# Designing a minibinder against a Cyn operon transcriptional activator

The target was the Cyn operon transcriptional activator of *Pannonibacter phragmitetus*.

Target sequence: MLRDMSDTLAFIEVAERGCFTAAAESLRTSKARISKKVQDLEQRLGVQLFHRTTRTIRLTEAGTIYFERCRGLVRLISDAESAVGSARVPVRKCALNSSRGLGVSSL

Starting minibinder: PSWERIFEELVKETGGDEEKLEKLVKKEILEAIENGSEEEVMKMVSVFSQNLGAFAIKKALEKKN

Predicted starting complex, target first:
């Protein structure tokens, strides 16, 4: 079962926009819903990702770590698509793994 | 196989080393992009990013102690 990607996406968008309202507009949801998703994420992680005591959006240490790691993986997809974007070749694995047993994929 | 289970195997293979784990996670994602459907890649990234982020937070908190 997939984890709710929208919790992490909500967090990333708030961190990038610097504002819950702008992030909610970008994701086509309400400020209340995006705030709830971030709160649920924080409860699941057991840490706060944003400082509760400031009016401006401020990441905690944990929030900065979570943001950088999640954004790094998302950027990997965007970068890979850009590298291939001018060609309409289907992404297909060739038989490069045939001889060494790299990647035990069937277990 | 579930992506959560695969992530746990990656943690085991790297011995919990965060830098090695991140590199291996990125390698798996790149391979999936070449071989998998877009839908499966997005599911994988969702699971891997949440788990990598949680792992990184845990490691940082351990260093503080």
């Amino acid at each position: 079962m997939l984890r709710d990607m929208s919790d992490t996406l909500a967090f990333i968008e708030v961190a990038e926009r610097g504002c819950f309202t702008a992030a909610a507009e970008s994701l086509r949801t309400s400020k209340a819903r995006i705030s709830k998703k971030v709160q649920d994420l924080e409860q699941r992680l057991g840490v706060q990702l944003f400082h509760r005591t400031t009016r401006t959006i401020r990441l905690t240490e944990a929030g900065t770590i979570y943001f950088e790691r999640c954004r790094g993986l998302v950027r990997l997809i965007s970068d890979a698509e850009s590298a291939v974007g001018s060609a309409r070749v289907p992404v297909r694995k060739c038989a490069l793994n045939s001889s060494r047993g790299l990647g035990v994929s069937s277990l | 196989p579930s992506w959560e289970r695969i992530f746990e195997e990656l943690v085991k293979e790297t011995g919990g080393d965060e830098e090695k784990l991140e590199k291996l996670v990125k390698k798996e994602i790149l391979e999936a992009i070449e071989n998998g459907s877009e839908e499966e890649v997005m599911k994988m990234v969702s699971v891997f990013s949440q788990n990598l982020g949680a792992f990184a937070i845990k490691k940082a908190l351990e260093k503080k102690n």

Nothing was measured: all structures and effects on binding are a model's predictions.

## The contact faces of binder helices 2 and 3

The first variant carried S46->M/S49->A in binder helix 3, and its predicted affinity was higher than that of the starting design. Binder S46 had lain against target M5, whereas methionine reached target L9. Alanine at 49 kept the serine's contacts with target C70 and L73, and binder V45 gained a contact with that leucine. Nonpolar side chains probably suited this surface better than hydroxyl groups. The pair became the running best.

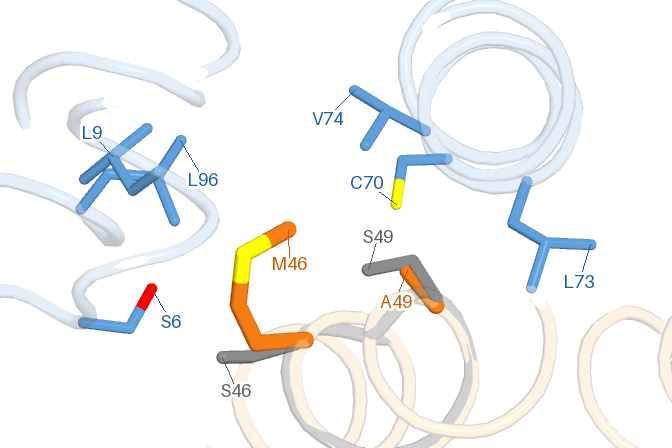
S46->M/S49->A near target L9, C70 and L73, with old side chains in gray, new ones in orange and target residues in blue. Throughout, dashed lines are the polar contacts of just the one model drawn; only those that persist from model to model count as bonds in the text.

With I33->Y/Q50->W/L52->K/I57->W, the modelled interface deteriorated sharply, and no reliable pose emerged. Binder I33 had rested on target L76, I77 and A80, L52 on target R69 and L73, and I57 on target A62, I65 and Y66. Binder Q50 had only grazed the surface. The aromatic rings may have crowded these sites, and lysine could have been repelled by target R69.

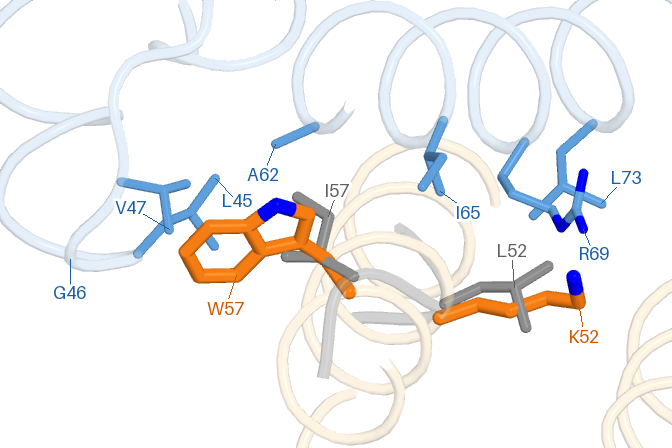
I57->W and L52->K beside target A62, I65, R69 and L73.

E22->W/V25->Y/E38->I/K64->Y was predicted to be severely damaging, leaving the binder's placement uncertain. In helix 2, binder V25 had touched target L73, and E22 had lain near target R69, so the large rings may have lacked room. The variant also removed binder K64's salt bridge to target E61. Any relief from taking binder E38 away from the like-charged target E81 was not evident.

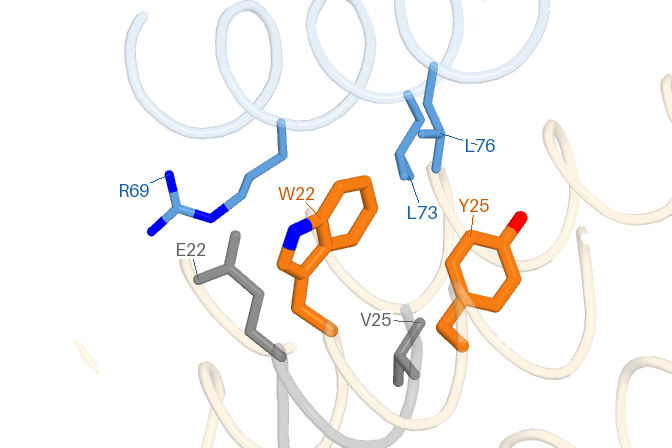
E22->W/V25->Y with target R69, L73 and L76.

## Around target R69

Predicted affinity was higher for E18->P/E19->D/V25->A/M42->K. The salt bridge to target R69 passed from binder position 18 to 19, at the start of helix 2, where proline and aspartate are generally well accommodated. The smaller A25 hardly reached target L73, while binder K26 gained a contact with target G72. Lysine at 42 lay against target I77 as methionine had, although binder I33 and V41 lost touch with that residue. No single replacement could be credited, and all four entered the running best.

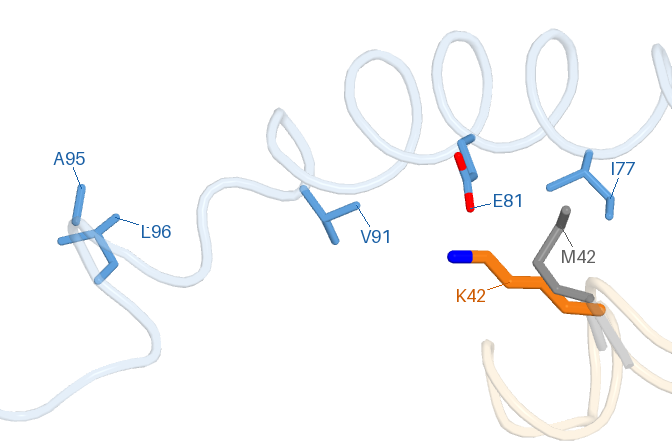
M42->K near target I77 and E81.

The modelled interface improved with S2->D/A56->S/L61->Q/N65->Q. Serine at 56, in helix 3, preserved the alanine's packing against target R69 and added a hydrogen bond to it. This was the likeliest source of the gain, since a hydroxyl offers arginine a partner with little extra bulk. Binder position 61 only brushed target V47 before and after, and positions 2 and 65 made no lasting contact. The variant became the running best.

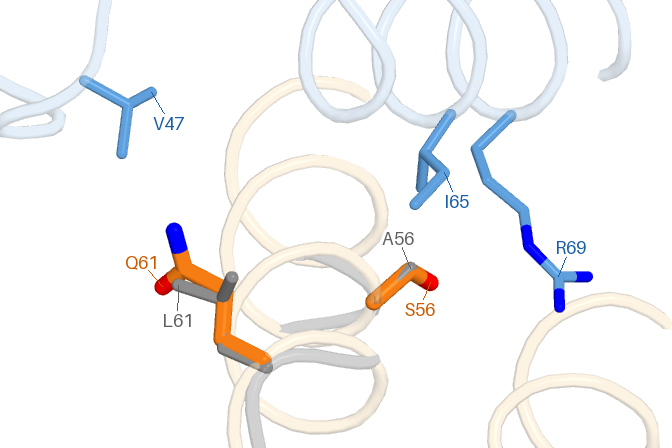
A56->S/L61->Q with target V47, I65 and R69.

D19->W/L24->D/N35->V/A60->L lowered predicted affinity. Tryptophan lay against target R69 but could not replace the aspartate's salt bridge, and binder S56 lost its hydrogen bond too. Leucine at 60 reached target E61 and I65, which alanine had scarcely approached, but binder I57 lost contact with I65. Binder positions 24 and 35 stayed off the target. The added packing apparently did not repay these losses.

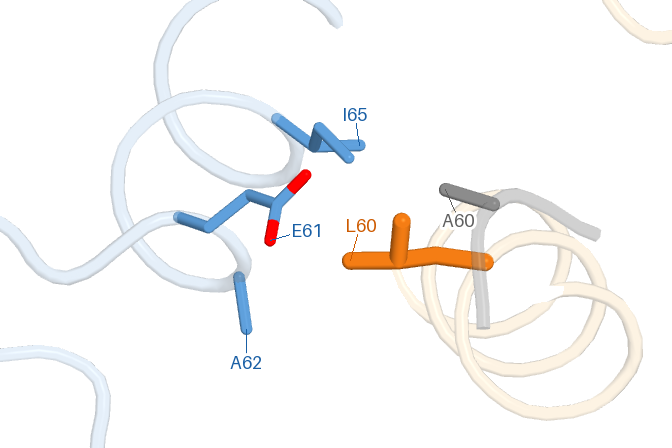
A60->L beside target E61, A62 and I65.

## The patch around target C70 and L73

L30->Q/E34->K/V45->L/M46->Y was predicted to be damaging. Glutamine at 30 still met target L76, though with a more polar side chain, and binder I33 lost its contact there. Leucine at 45 touched target L73, V74 and I77 just as valine had, tyrosine at 46 met target M5 and L9 in place of T8 and L9, and position 34 stayed clear. Poorer nonpolar cover of target L76 was one possible cause, but the contacts did not settle it.

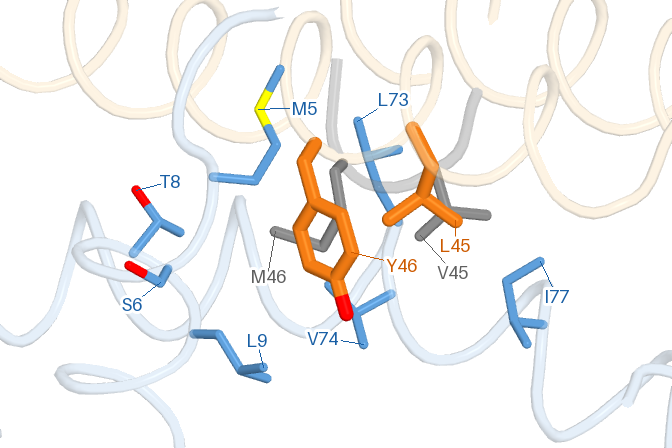
V45->L/M46->Y among target M5, T8, L9, L73, V74 and I77.

Predicted affinity was far lower for E13->K/K26->F/A49->E/K64->T, which gave no dependable pose. Binder A49 had sat against target C70 and L73, where a glutamate would probably bury an unpaired charge. The variant also replaced binder K26, which had stretched along target G72, L73 and L76, and removed the salt bridge from K64. Binder E13, in helix 1, had been outside the interface.

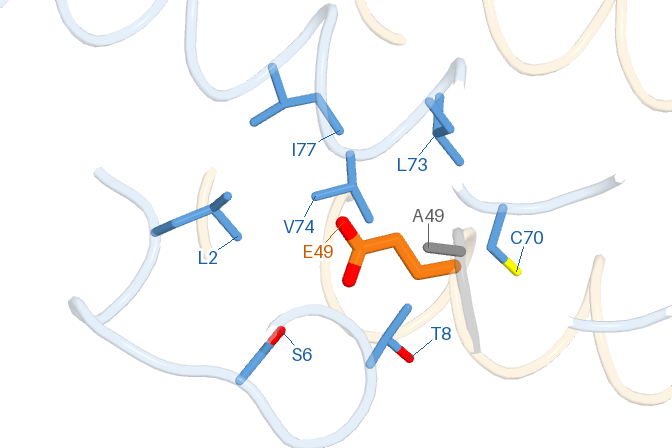
A49->E near target C70, L73 and V74.

## The charged rim at target E61 and R69

E28->W/N35->I/F48->W/K64->A was predicted to be tolerated, performing about as well as the running best without displacing it. Binder positions 28 and 35 remained away from the target, and tryptophan at 48 skimmed target L73 as phenylalanine had. Alanine in the terminal loop gave up the salt bridge to target E61. Exposed ion pairs compete with water, and this one seemed dispensable, so its loss probably did not explain the earlier setbacks involving position 64.

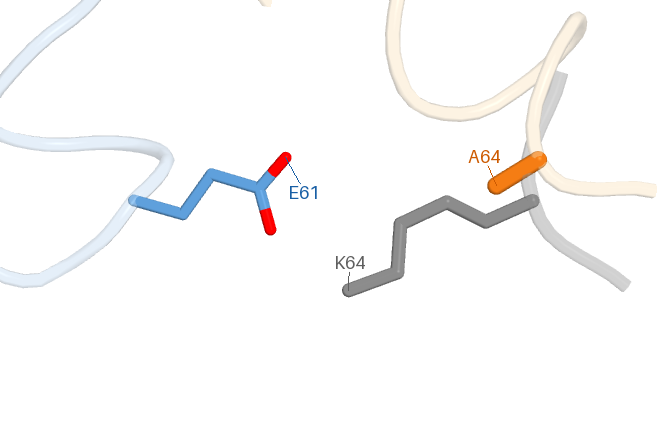
K64->A and target E61.

The modelled interface deteriorated with P18->N/D19->M. Neither new residue held on to the target: the proline's faint contact with target R69 disappeared, along with the aspartate's salt bridge. Binder S56 also lost its hydrogen bond, as it had with tryptophan at 19. This suggested that the aspartate helped hold the arginine where the serine could reach it.

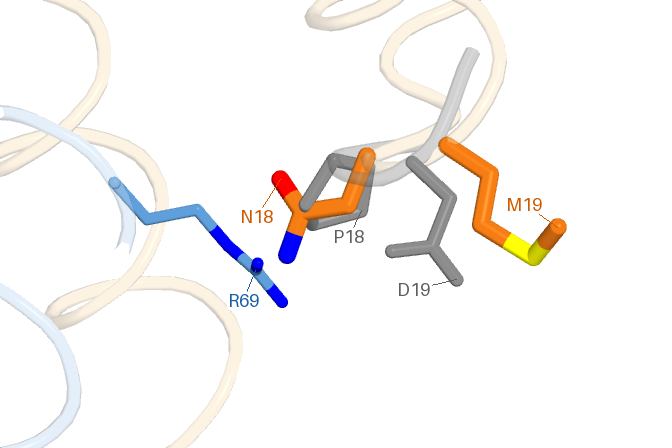
P18->N/D19->M near target R69.

## Helix 3 along target I65 and Y66

For D19->E/I29->V/L30->F/I57->M, predicted affinity fell steeply and the binder could not be placed with confidence. Glutamate kept the charge at 19, although it had formed no stable bridge from there in earlier designs. The other replacements reshaped nonpolar contacts: binder I29 on target L73 and L76, L30 on target L76, and I57 on target A62, I65 and Y66. Changes that look conservative may together have spoiled a close fit.

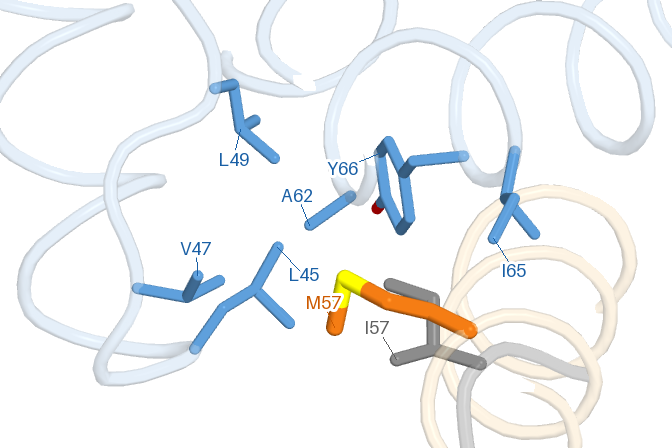
I57->M among target V47, A62, I65 and Y66.

D19->N/E22->K/E31->K/G53->L was predicted to be highly damaging, with no credible pose. Binder D19 and E22 had both formed salt bridges to target R69; one was now neutral and the other positive. Binder G53 had lightly touched target Y66, R69 and C70, and a glycine that close to a partner helix may leave no space for leucine. Binder E31 had made no lasting contact.

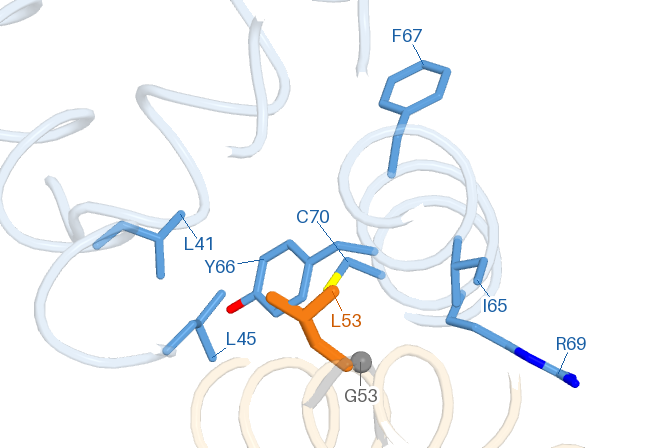
G53->L facing target Y66, R69 and C70.

With E34->K/I57->Y, the modelled interface deteriorated greatly. Position 34 touched the target in neither form, which pointed toward position 57, although an indirect effect of the charge reversal remained possible. Tyrosine kept target A62 and I65 but exchanged Y66 for V47, and binder Q50 gained a hydrogen bond to target T8. The ring probably fitted less well than the compact isoleucine, but the contacts alone did not explain so large a drop.

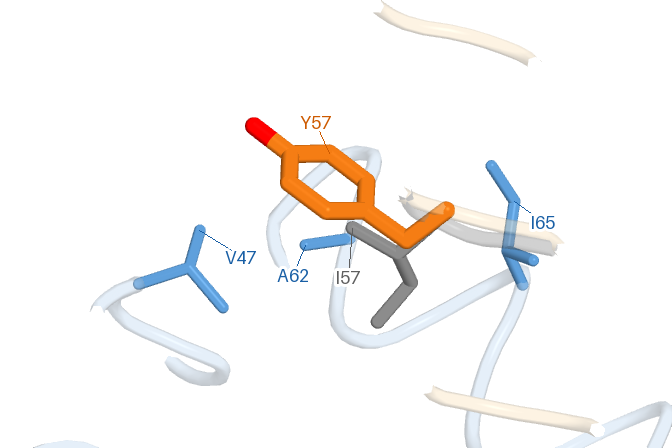
I57->Y with target V47, A62 and I65.

D19->S/E28->A/E38->Q/G53->D gave a much lower predicted affinity and no trustworthy pose. Serine removed the charge that binder D19 had offered target R69. Aspartate at 53 might have supplied another, but like leucine it probably needed more room than the site allowed. Binder E28 had been off the interface, and neutralizing E38 near target E81 did not rescue the variant.

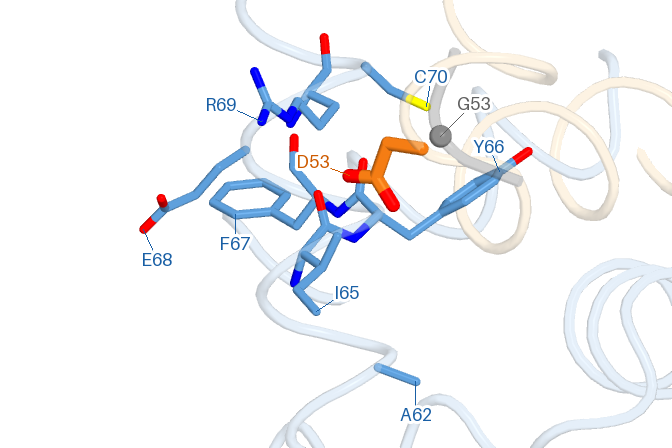
G53->D near target I65, Y66, R69 and C70.

The modelled interface was far poorer with E31->D/L52->I/S56->K/K64->A, and the pose was unresolved. Lysine at 56 put a long, positive side chain where serine had hydrogen-bonded to target R69, making repulsion or crowding plausible. Isoleucine at 52 branches closer to the backbone and may have disturbed the leucine's fit against target R69 and L73. Binder position 31 had been clear of the target, and alanine at 64 had already appeared in a tolerated variant.

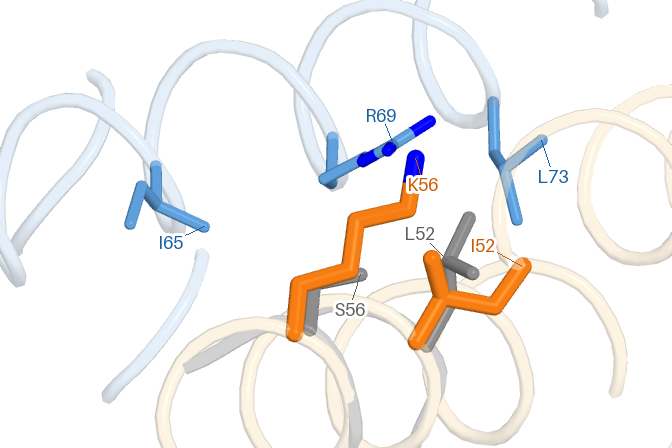
S56->K/L52->I beside target I65, R69 and L73.

## The nonpolar stripe from target C70 to A80

E13->F/E28->Q/A49->F/I57->Y was predicted to be very damaging and yielded no convincing pose. Binder E13 and E28 had not engaged the target. Phenylalanine probably overfilled the space that binder A49 occupied against target C70 and L73. However, tyrosine at 57 had already accompanied a large loss, so the blame could not be put on position 49 alone.

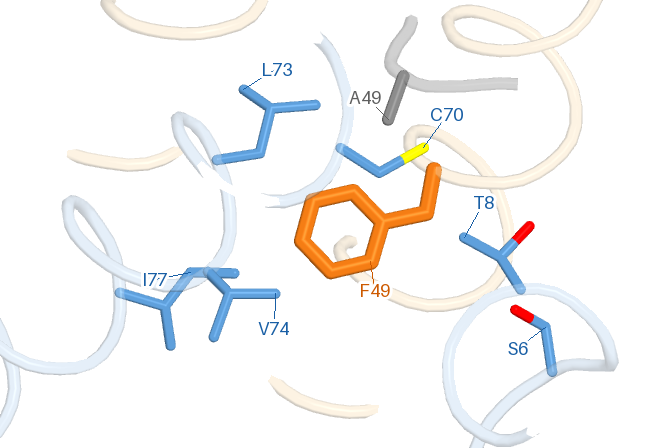
A49->F among target T8, C70, L73 and V74.

Predicted affinity was essentially unchanged by I33->L/F55->H, and the running best was kept. Leucine covered target L76 and A80 as isoleucine had, while binder position 55 remained out of contact. This end of helix 2 apparently accepted either branching pattern in an aliphatic side chain of the same size.

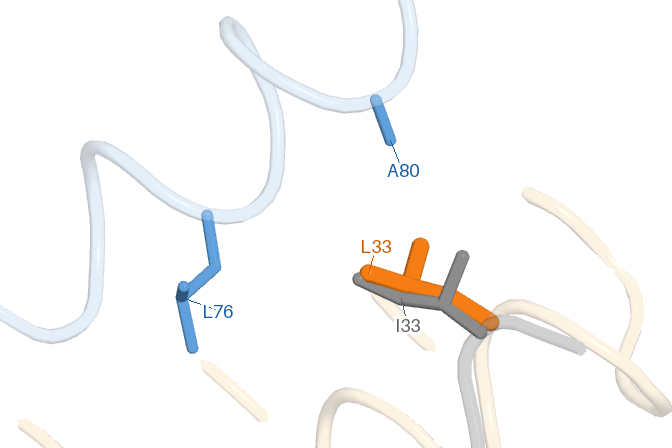
I33->L against target L76 and A80.

V45->L/A49->T made the modelled interface deteriorate markedly, and the binder shifted on the target. Leucine at 45 lost target V74, and threonine at 49 kept target C70 but lost L73. Binder I33 moved from target L76 to I77, K42 left target I77, and M46 picked up target M5. Both replacements added bulk to the same face of helix 3 and may have pushed it out of position. Leucine at 45 had earlier kept its contacts alongside A49, which cast some suspicion on the branched threonine.

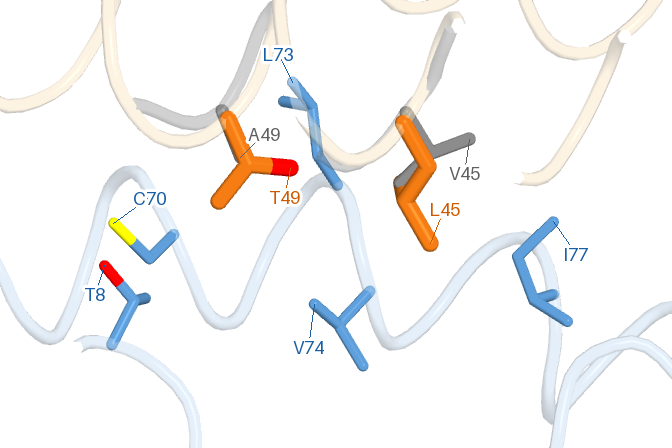
V45->L/A49->T with target C70, L73, V74 and I77.

E13->D/I29->L gave a lower predicted affinity. Binder position 13 stayed away from the target, and leucine at 29 touched target L73 and L76, as isoleucine had. Nearby, binder I33 gained a contact with target I77 while K42 lost one. These small changes did not clearly explain the result; a subtle difference in fit, or aspartate's weaker preference for helices, could have contributed.

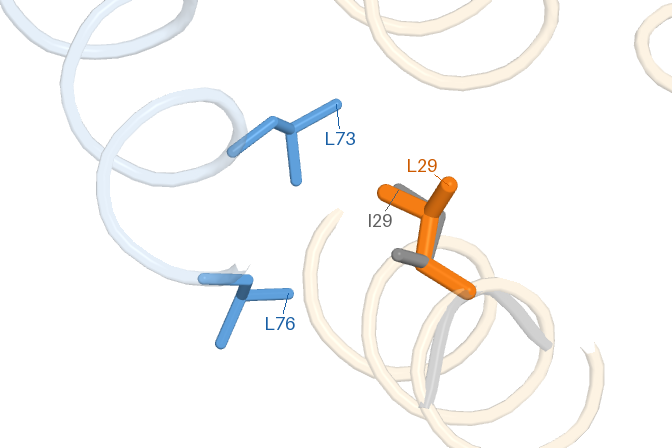
I29->L beside target L73 and L76.

## What the target asks of a binder

The best design overall came from the fifth variant and combined S2->D/E18->P/E19->D/V25->A/M42->K/S46->M/S49->A/A56->S/L61->Q/N65->Q. Its interface was modelled with confidence, and its predicted affinity was far higher than at the start.

Best design: PDWERIFEELVKETGGDPDKLEKLAKKEILEAIENGSEEEVKKMVMVFAQNLGAFSIKKAQEKKQ

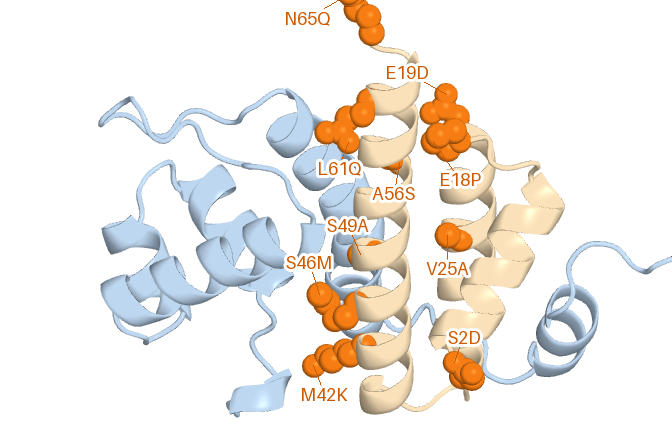
The whole final complex, with the target in pale blue, the binder in pale orange and side chains that differ from the start as orange spheres.

The predictions favored closely fitted, mostly aliphatic side chains along the target's nonpolar stripe. Binder I29, V45, A49, L52 and the stem of K26 surrounded target L73, while L30 and isoleucine or leucine at 33 covered target L76. Binder M46 reached target T8 and L9, and I57 fitted against target A62, I65 and Y66. They also favored polar partners for target R69: acidic side chains at binder 19 and 22, with aspartate at 19, and a small hydrogen-bonding serine at 56. The salt bridge from binder K64 appeared optional.

Most replacements were tested in groups, so the cautions are inferences. The predictions argued against bulk or charge at binder 49, a side chain at 53, aromatic rings at 57, and positive charge facing target R69. Even modest changes of shape at binder 29, 45 and 57 appeared only in variants with lower predicted affinity.